Interviewer: What is the target?

Designer: The phosphohistidine phosphatase SixA from Ectothiorhodospiraceae. The site is mostly loops, with a tryptophan among charged side chains.

Interviewer: The target sequence is MKELLIIRHAKSSWYNPHLNDKERPLAPRGEKAAPMMAQRLVQRGAIPQLIVTSEAVRAQQTARLMAAAMGLDDQLIVLDKRLYNAGPAEWLEIIRDQPDTYQRIALIGHNPAIEETARSLFSLQVAKVPTAAVITVRFGCDRWVQVDPKWSEVVGFDYPKRRG

The starting minibinder, 66 residues long, is MTRAERRRIYRTVERLEATLLYLQKQIQKAGGDTERIRILETEWAETLKQLERAEEELDKDEGADF

This is the structural model for those sequences.
């Protein structure tokens, strides 16, 4: 059994017009949302064993804030540059490249790729995937290389402003 | 706030962010054109105010529970 957390980075800041897009950091509201969503993962026993993040500063900051809130070692945060520009096919390649040591892995990336991936690979029909959202996908396989969207199940979709 | 209204505000936020990304690229292309950069920064500031107002509407919907 493998479980994937697909995470859109938390809200980024736009106050400096001279930054390159990769350099834009989290806004204060994103700095609050990331640890809050991590605490929800703690509460339901869904702490990832590895966090793989895009190189964008806002994604790396999201990863570090979530790891801190969940008590994860920073060594369990790794970079995958493909996540900055990935489409659904490359998302599947990234998922299949993950180490089998870990049963639950988080990937932190960007829209529109996350919305496209959730829709086309995992049949999740939602209007929007907000910043700091967490999509939980379960696979009935023992190795990441064996991941097949046909054998996937979306078991959760949570985000900061979700109403019960 | 209704689900339809919340979705409309999310779409507004994404449109404004796309505008900010476009303005970022125009500022980078402007090079040393100080007058054009000043104009673009004014448009940026106005767009950012609109974005912040839209985000405040989303925050009010969540209330004190957050």
């Amino acid at each position: 059994m493998k479980e994937l957390l697909i995470i859109r980075h938390a809200k980024s800041s736009w106050y400096n017009p001279h930054l390159n897009d990769k350099e834009r950091p989290l806004a204060p509201r994103g700095e609050k949302a990331a640890p809050m969503m991590a605490q929800r993962l703690v509460q339901r026993g869904a702490i990832p064993q590895l966090i793989v993040t895009s190189e964008a500063v806002r994604a790396q900051q999201t990863a570090r804030l979530m790891a801190a809130a969940m008590g994860l070692d920073d060594q369990l945060i790794v970079l995958d540059k493909r996540l900055y520009n990935a489409g659904p096919a490359e998302w599947l390649e990234i998922i299949r490249d993950q180490p089998d040591t870990y049963q639950r892995i988080a990937l932190i990336g960007h829209n529109p790729a996350i919305e496209e991936t959730a829709r086309s690979l995992f049949s999740l029909q939602v209007a929007k995937v907000p910043t700091a959202a967490v999509i939980t996908v379960r696979f009935g396989c023992d190795r990441w290389v064996q991941v097949d969207p046909k054998w996937s199940e979306v078991v959760g979709f949570d985000y900061p402003k979700r109403r019960g | 706030m209704t689900r339809a209204e919340r979705r409309r505000i999310y779409r507004t936020v994404e449109r404004l962010e796309a505008t900010l990304l476009y303005l970022q690229k125009q500022i980078q292309k402007a090079g040393g054109d100080t007058e054009r950069i000043r104009i673009l920064e004014t448009e940026w500031a106005e767009t950012l105010k609109q974005l912040e107002r839209a985000e405040e509407e989303l925050d009010k919907d969540e209330g004190a529970d957050f």

How do they meet?

Designer: Two binder helices flank the target's Trp14 and Pro17, while binder acids pair with its Lys11, Arg29 and Lys128. All structures and binding changes here are computed predictions, not observations. Each variant is compared with the parent, the best design so far.

Interviewer: The first replacements are binder glutamate 14 to aspartate and tryptophan 44 to phenylalanine. The glutamate pairs with target Lys128 near Glu115; the tryptophan touches target Trp14 and Pro17, hydrogen-bonding to the former's backbone. Do they cost binding?

Designer: No, predicted binding improves, making this the parent. Binder Phe44 loses the hydrogen bond but keeps the packing. The shorter Asp14 retains its salt bridge and leaves Glu115, perhaps easing repulsion.

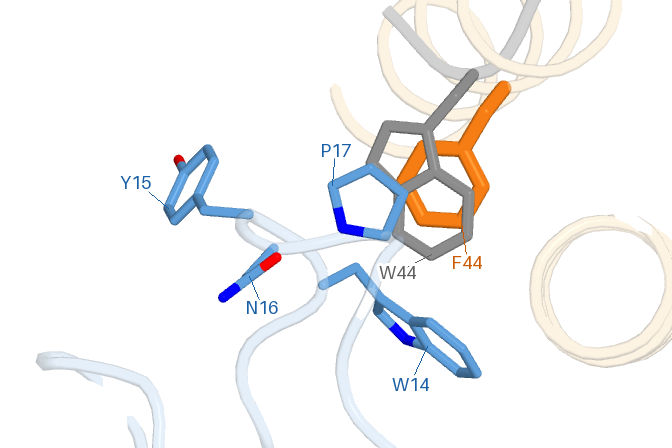
Tryptophan 44 to phenylalanine near target Trp14 and Pro17, with the old side chain gray, the new orange and target residues blue. Throughout, dashed lines are the polar contacts of just the one model drawn; the text follows the consensus of the predictions, so the two can differ.

Interviewer: Leucine 20 to phenylalanine, glutamate 62 to histidine. The leucine touches target Trp14; the glutamate's backbone bonds to target Arg163. True or false: binding strengthens.

Designer: False; it is predicted to be far weaker. His62 loses that bond. Phe20 still meets Trp14, but binder Leu48 no longer does, suggesting crowding.

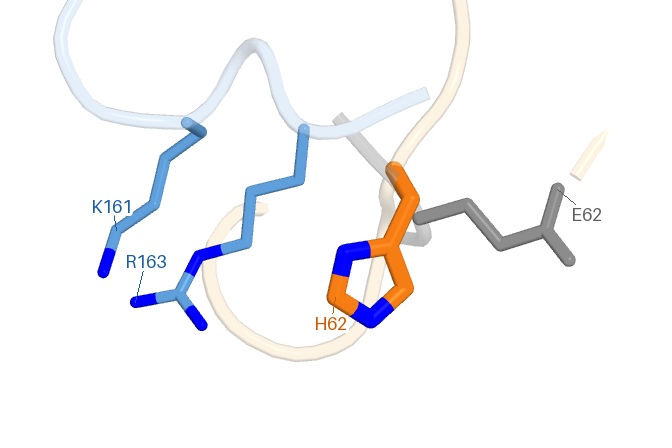
Glutamate 62 to histidine near target Lys161 and Arg163, with the old binder overlaid on the new pose.

Interviewer: Leucine 48 to phenylalanine, against target Trp14, and glutamate 52 to isoleucine, which starts without a steady partner. Any benefit?

Designer: None; they are a predicted liability. Phe48 additionally reaches target Tyr15, and Ile52 stays unengaged. The contacts don't explain the loss.

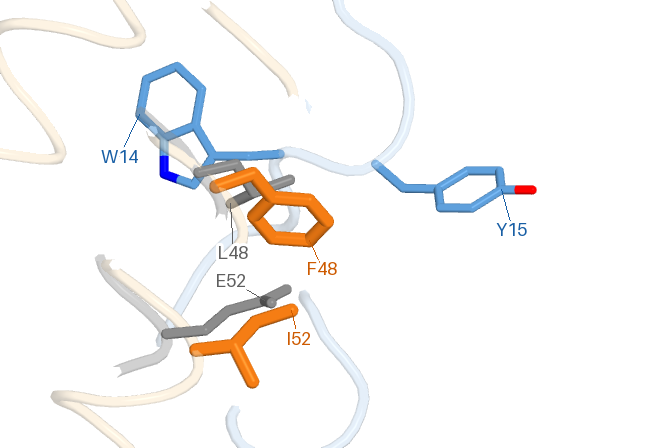
Leucine 48 to phenylalanine and glutamate 52 to isoleucine, with target Trp14 and Tyr15.

Interviewer: Tyrosine 10 to tryptophan and leucine 21 to asparagine, which currently touch target Lys128 and Asp21 respectively. Do variant and parent bind about equally?

Designer: Yes, in the predictions, so the parent stays. Trp10 still lies against Lys128, and Asn21 hydrogen-bonds to Asp21, possibly compensating for lost packing.

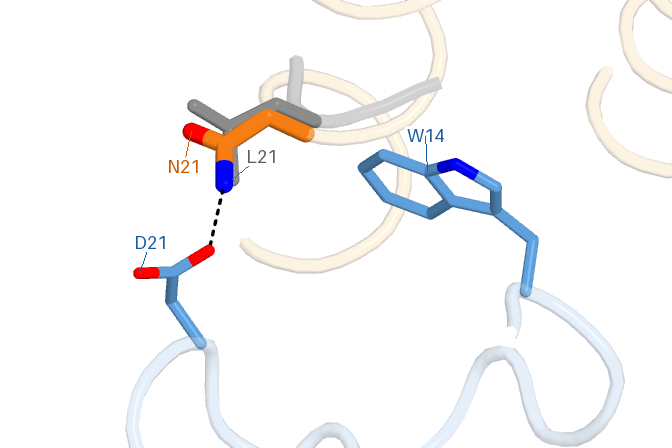
Leucine 21 to asparagine, with target Trp14 and Asp21.

Interviewer: Leucine 20 to asparagine, at target Trp14, and glutamate 41 to alanine, where the acid hydrogen-bonds to target His18. Worth pursuing?

Designer: No, predicted binding is far worse. The placement is too uncertain to read contacts, though losing both a hydrophobic side chain and a hydrogen bond could explain it.

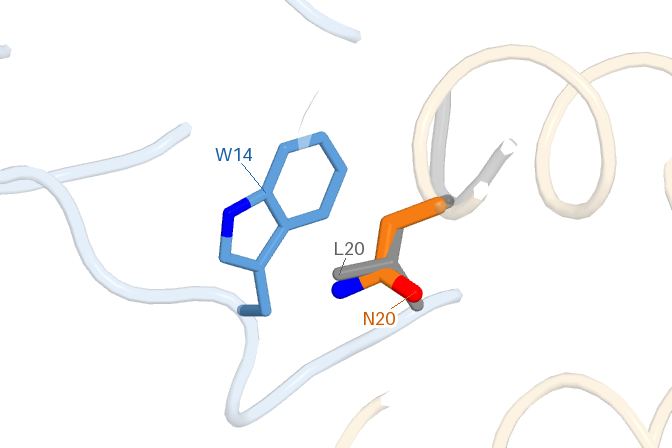
Leucine 20 to asparagine, with target Trp14.

Interviewer: Phenylalanine 44 to arginine, at target Trp14 and Pro17, plus the unengaged glutamate 52 to aspartate. Does this outperform the parent?

Designer: It is predicted to underperform badly. Arg44 bonds to Trp14's backbone and touches Pro17, but the packing against Trp14 goes, as does binder Glu41's bond to His18. An aromatic ring probably fits better.

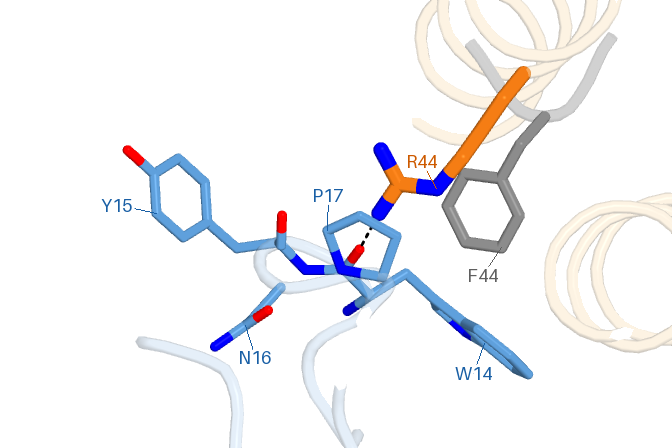
Phenylalanine 44 to arginine, with target Trp14 through Pro17.

Interviewer: Leucine 51 to isoleucine and glutamate 62 to alanine. The leucine grazes target Lys11 and Trp14; the glutamate's backbone holds Arg163. Is binding lost?

Designer: Yes, a large predicted loss. Ile51 only grazes Lys11; Ala62 keeps the backbone bond and adds target Lys161. Such modest changes leave the drop unexplained.

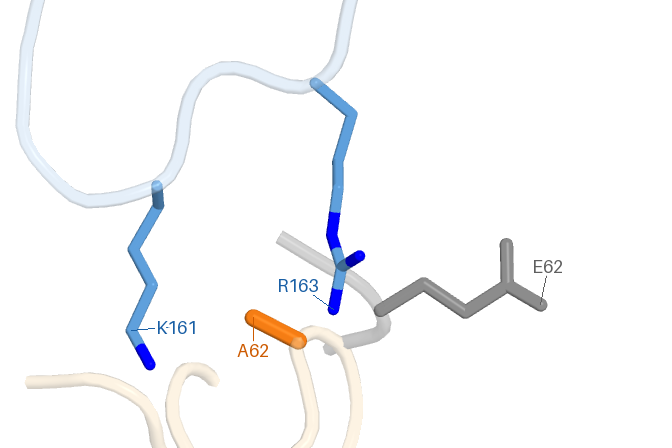
Glutamate 62 to alanine near target Lys161 and Arg163, with the old binder overlaid.

Interviewer: Aspartate 14 to glutamate, at target Lys128, and phenylalanine 44 to tyrosine, at target Trp14 and Pro17. Does binding strengthen?

Designer: Predicted binding is essentially unchanged, so neither is kept. Tyr44 adds a hydrogen bond to Trp14's backbone, while binder Glu14 again approaches target Glu115. The effects may cancel.

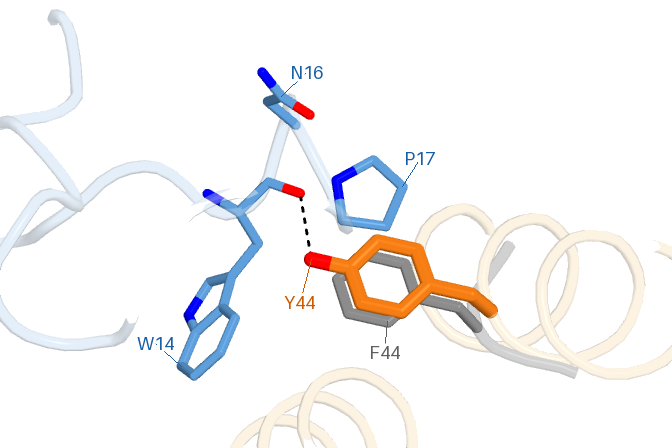
Phenylalanine 44 to tyrosine, with target Trp14, Asn16 and Pro17.

Interviewer: Phenylalanine 44 to tyrosine again, now with aspartate 59 to phenylalanine. That aspartate forms salt bridges with target Arg29 and Lys161. Any benefit?

Designer: Yes, a large predicted benefit, and this becomes the parent. Tyr44 combines ring packing with the bond to Trp14's backbone. Phe59 gives up the salt bridges, and its backbone bonds to Lys161. Either replacement, or both, could be responsible.

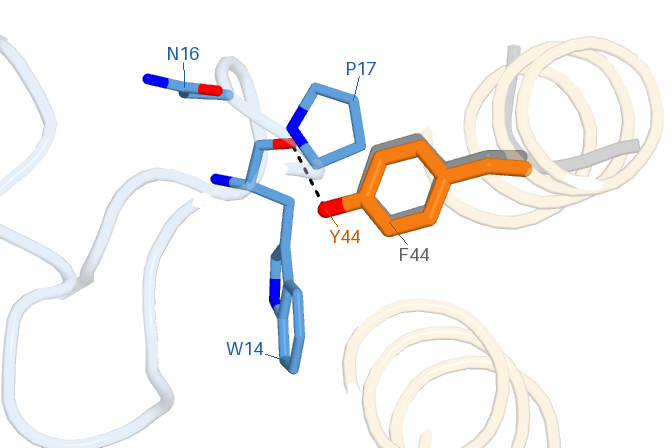
Phenylalanine 44 to tyrosine beside target Trp14, Asn16 and Pro17.

Interviewer: Glutamate 41 to arginine, at target His18, and tyrosine 44 to phenylalanine, at target Trp14 and Pro17. About equal to the parent?

Designer: No, modelled binding is far worse. Arg41 still bonds to His18, but Phe44 cannot bond to Trp14's backbone. The missing hydroxyl or the reversed charge may be to blame.

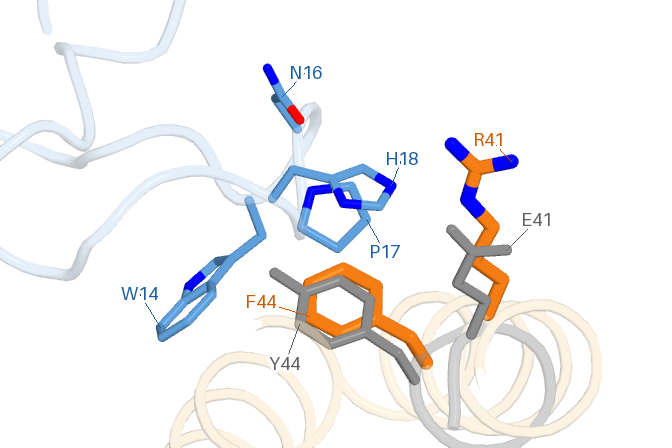
Tyrosine 44 to phenylalanine and glutamate 41 to arginine, with target Trp14, Pro17 and His18.

Interviewer: Glutamate 41 to asparagine and leucine 48 to serine, the partners of target His18 and Trp14. Worth pursuing?

Designer: No, expect far weaker binding. Asn41 only brushes Pro17 and His18, and Ser48 has no steady partner. Both are probably too short.

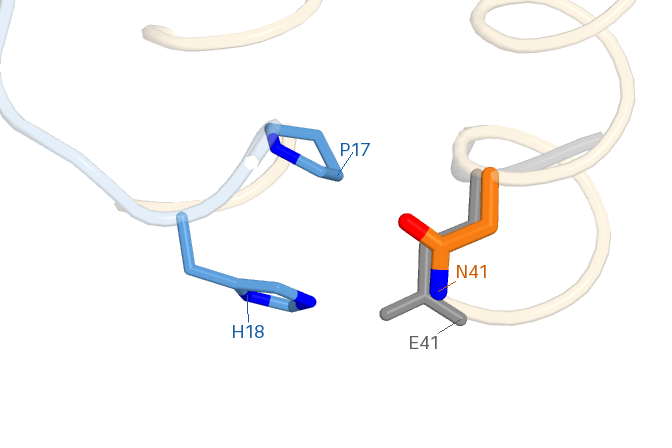
Glutamate 41 to asparagine, with target Pro17 and His18.

Interviewer: Leucine 21 to methionine and glutamate 55 to aspartate. The leucine touches target Trp14 and Asp21; the glutamate pairs with target Lys11. Does this beat the parent?

Designer: It falls behind in the predictions. Met21 loses Asp21. Asp55 keeps the salt bridge, though its shorter reach may strain it.

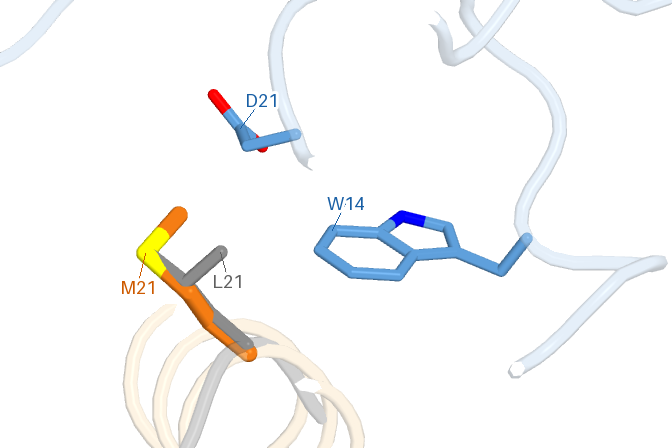
Leucine 21 to methionine, with target Trp14 and Asp21.

Interviewer: Leucine 21 to phenylalanine, with aspartate 65 to alanine. This loop aspartate pairs with target Arg29, touches Pro130, Tyr159 and Lys161, and bonds to Lys161's backbone. Is there a cost?

Designer: Yes, predicted binding falls. Phe21 keeps both of the leucine's partners, while Ala65 holds none, making the lost aspartate the likelier cause.

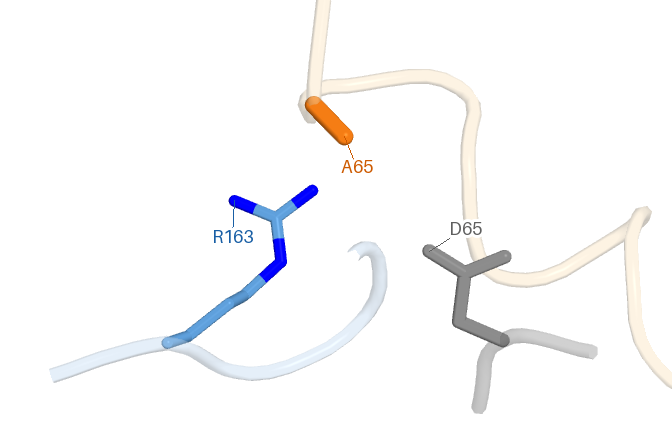
Aspartate 65 to alanine, with target Arg163 and the old binder overlaid.

Interviewer: Leucine 21 to alanine, at target Trp14 and Asp21, again with glutamate 55 to aspartate, at Lys11. Stronger binding?

Designer: Weaker, by prediction. Asp55 keeps Lys11, but Ala21 loses Asp21, and binder Ile27 leaves target His18. As with methionine, the accompanying aspartate could contribute.

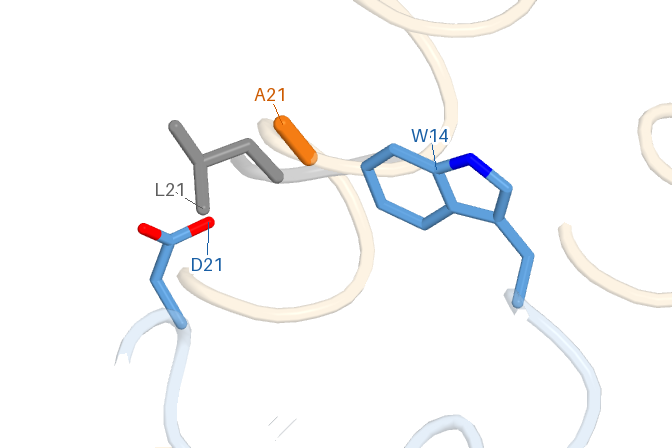
Leucine 21 to alanine, with target Trp14 and Asp21.

Interviewer: Leucine 21 to histidine, with leucine 51 to tryptophan, where the leucine just grazes target Trp14. Any benefit?

Designer: No, a predicted liability. His21 loses Asp21, and Trp51 presses against target Trp14 and Ala27. The binder shifts, perhaps to accommodate that bulk, gaining contacts at target Tyr15 and Arg29 but losing some at Lys128, His18 and Asn20.

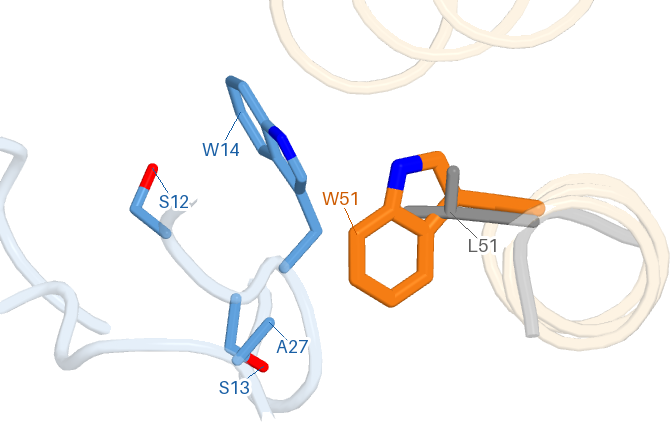
Leucine 51 to tryptophan near target Trp14 and Ala27, with the old binder overlaid.

Interviewer: Phenylalanine 59 to aspartate and phenylalanine 66 to asparagine. Their backbones bond to target Lys161 and Thr131 respectively, and Phe66 rests against Arg29. About equal?

Designer: No, computed binding is worse. Asp59 regains Arg29 but loses the Lys161 bond, and Asn66 disengages. The salt bridge apparently cannot compensate.

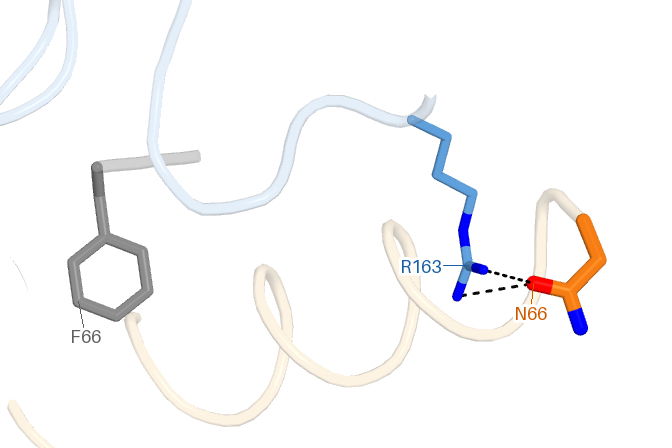
Phenylalanine 66 to asparagine, with target Arg163 and the old binder overlaid.

Interviewer: Leucine 20 to tryptophan, at target Trp14, and phenylalanine 59 to glutamate, at Lys161. Worth pursuing?

Designer: No, predicted binding is far worse, with no reliable placement. Crowding at position 20 is plausible but uncertain.

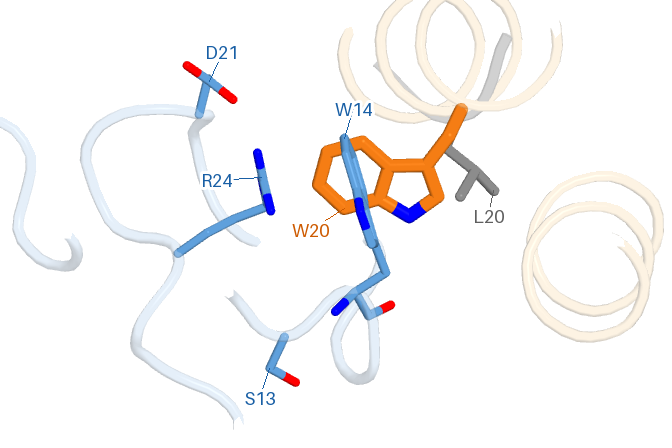
Leucine 20 to tryptophan near target Trp14, Asp21 and Arg24, with the variant overlaid on the parent's pose.

Interviewer: Leucine 58 to isoleucine, where the backbone bonds to target Lys161, and phenylalanine 66 to tryptophan, at Arg29 and Thr131. Does this outperform the parent?

Designer: It is predicted to underperform. Ile58 loses its bond, and Trp66 merely brushes target Arg162. Their altered shapes may unsettle the binder's tail.

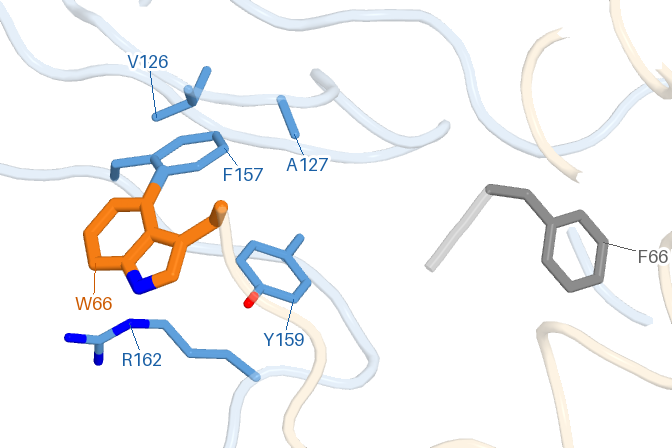
Phenylalanine 66 to tryptophan near target Tyr159 and Arg162, with the old binder overlaid.

Interviewer: Which design is best overall?

Designer: The one carrying Asp14, Tyr44 and Phe59: MTRAERRRIYRTVDRLEATLLYLQKQIQKAGGDTERIRILETEYAETLKQLERAEEELFKDEGADF

It is predicted to bind far better than the start, with a confidently modelled interface.

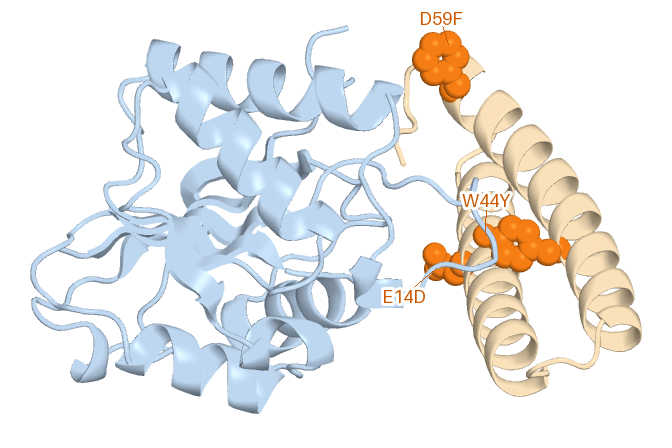
The final complex, target pale blue and binder pale orange, with changed side chains as orange spheres.

Interviewer: What does this target want from a binder?

Designer: The predictions favor surrounding its Trp14 with leucines at binder positions 20, 21 and 48, plus Tyr44, which both packs and hydrogen-bonds. Binder Glu17 and Glu55 suit target Lys11, Glu41 suits His18, and a short acid at 14 suits Lys128. Farther along, they favor Leu58 and Phe59, whose backbones hold target Lys161, and Asp65 and Phe66 against Arg29.

Replacements come in pairs, so individual blame is tentative. Still, the predictions argue against bulky rings or asparagine at binder position 20, arginine at 44, and changes to Glu41, Leu48, Leu51, Glu62 or the tail's anchors.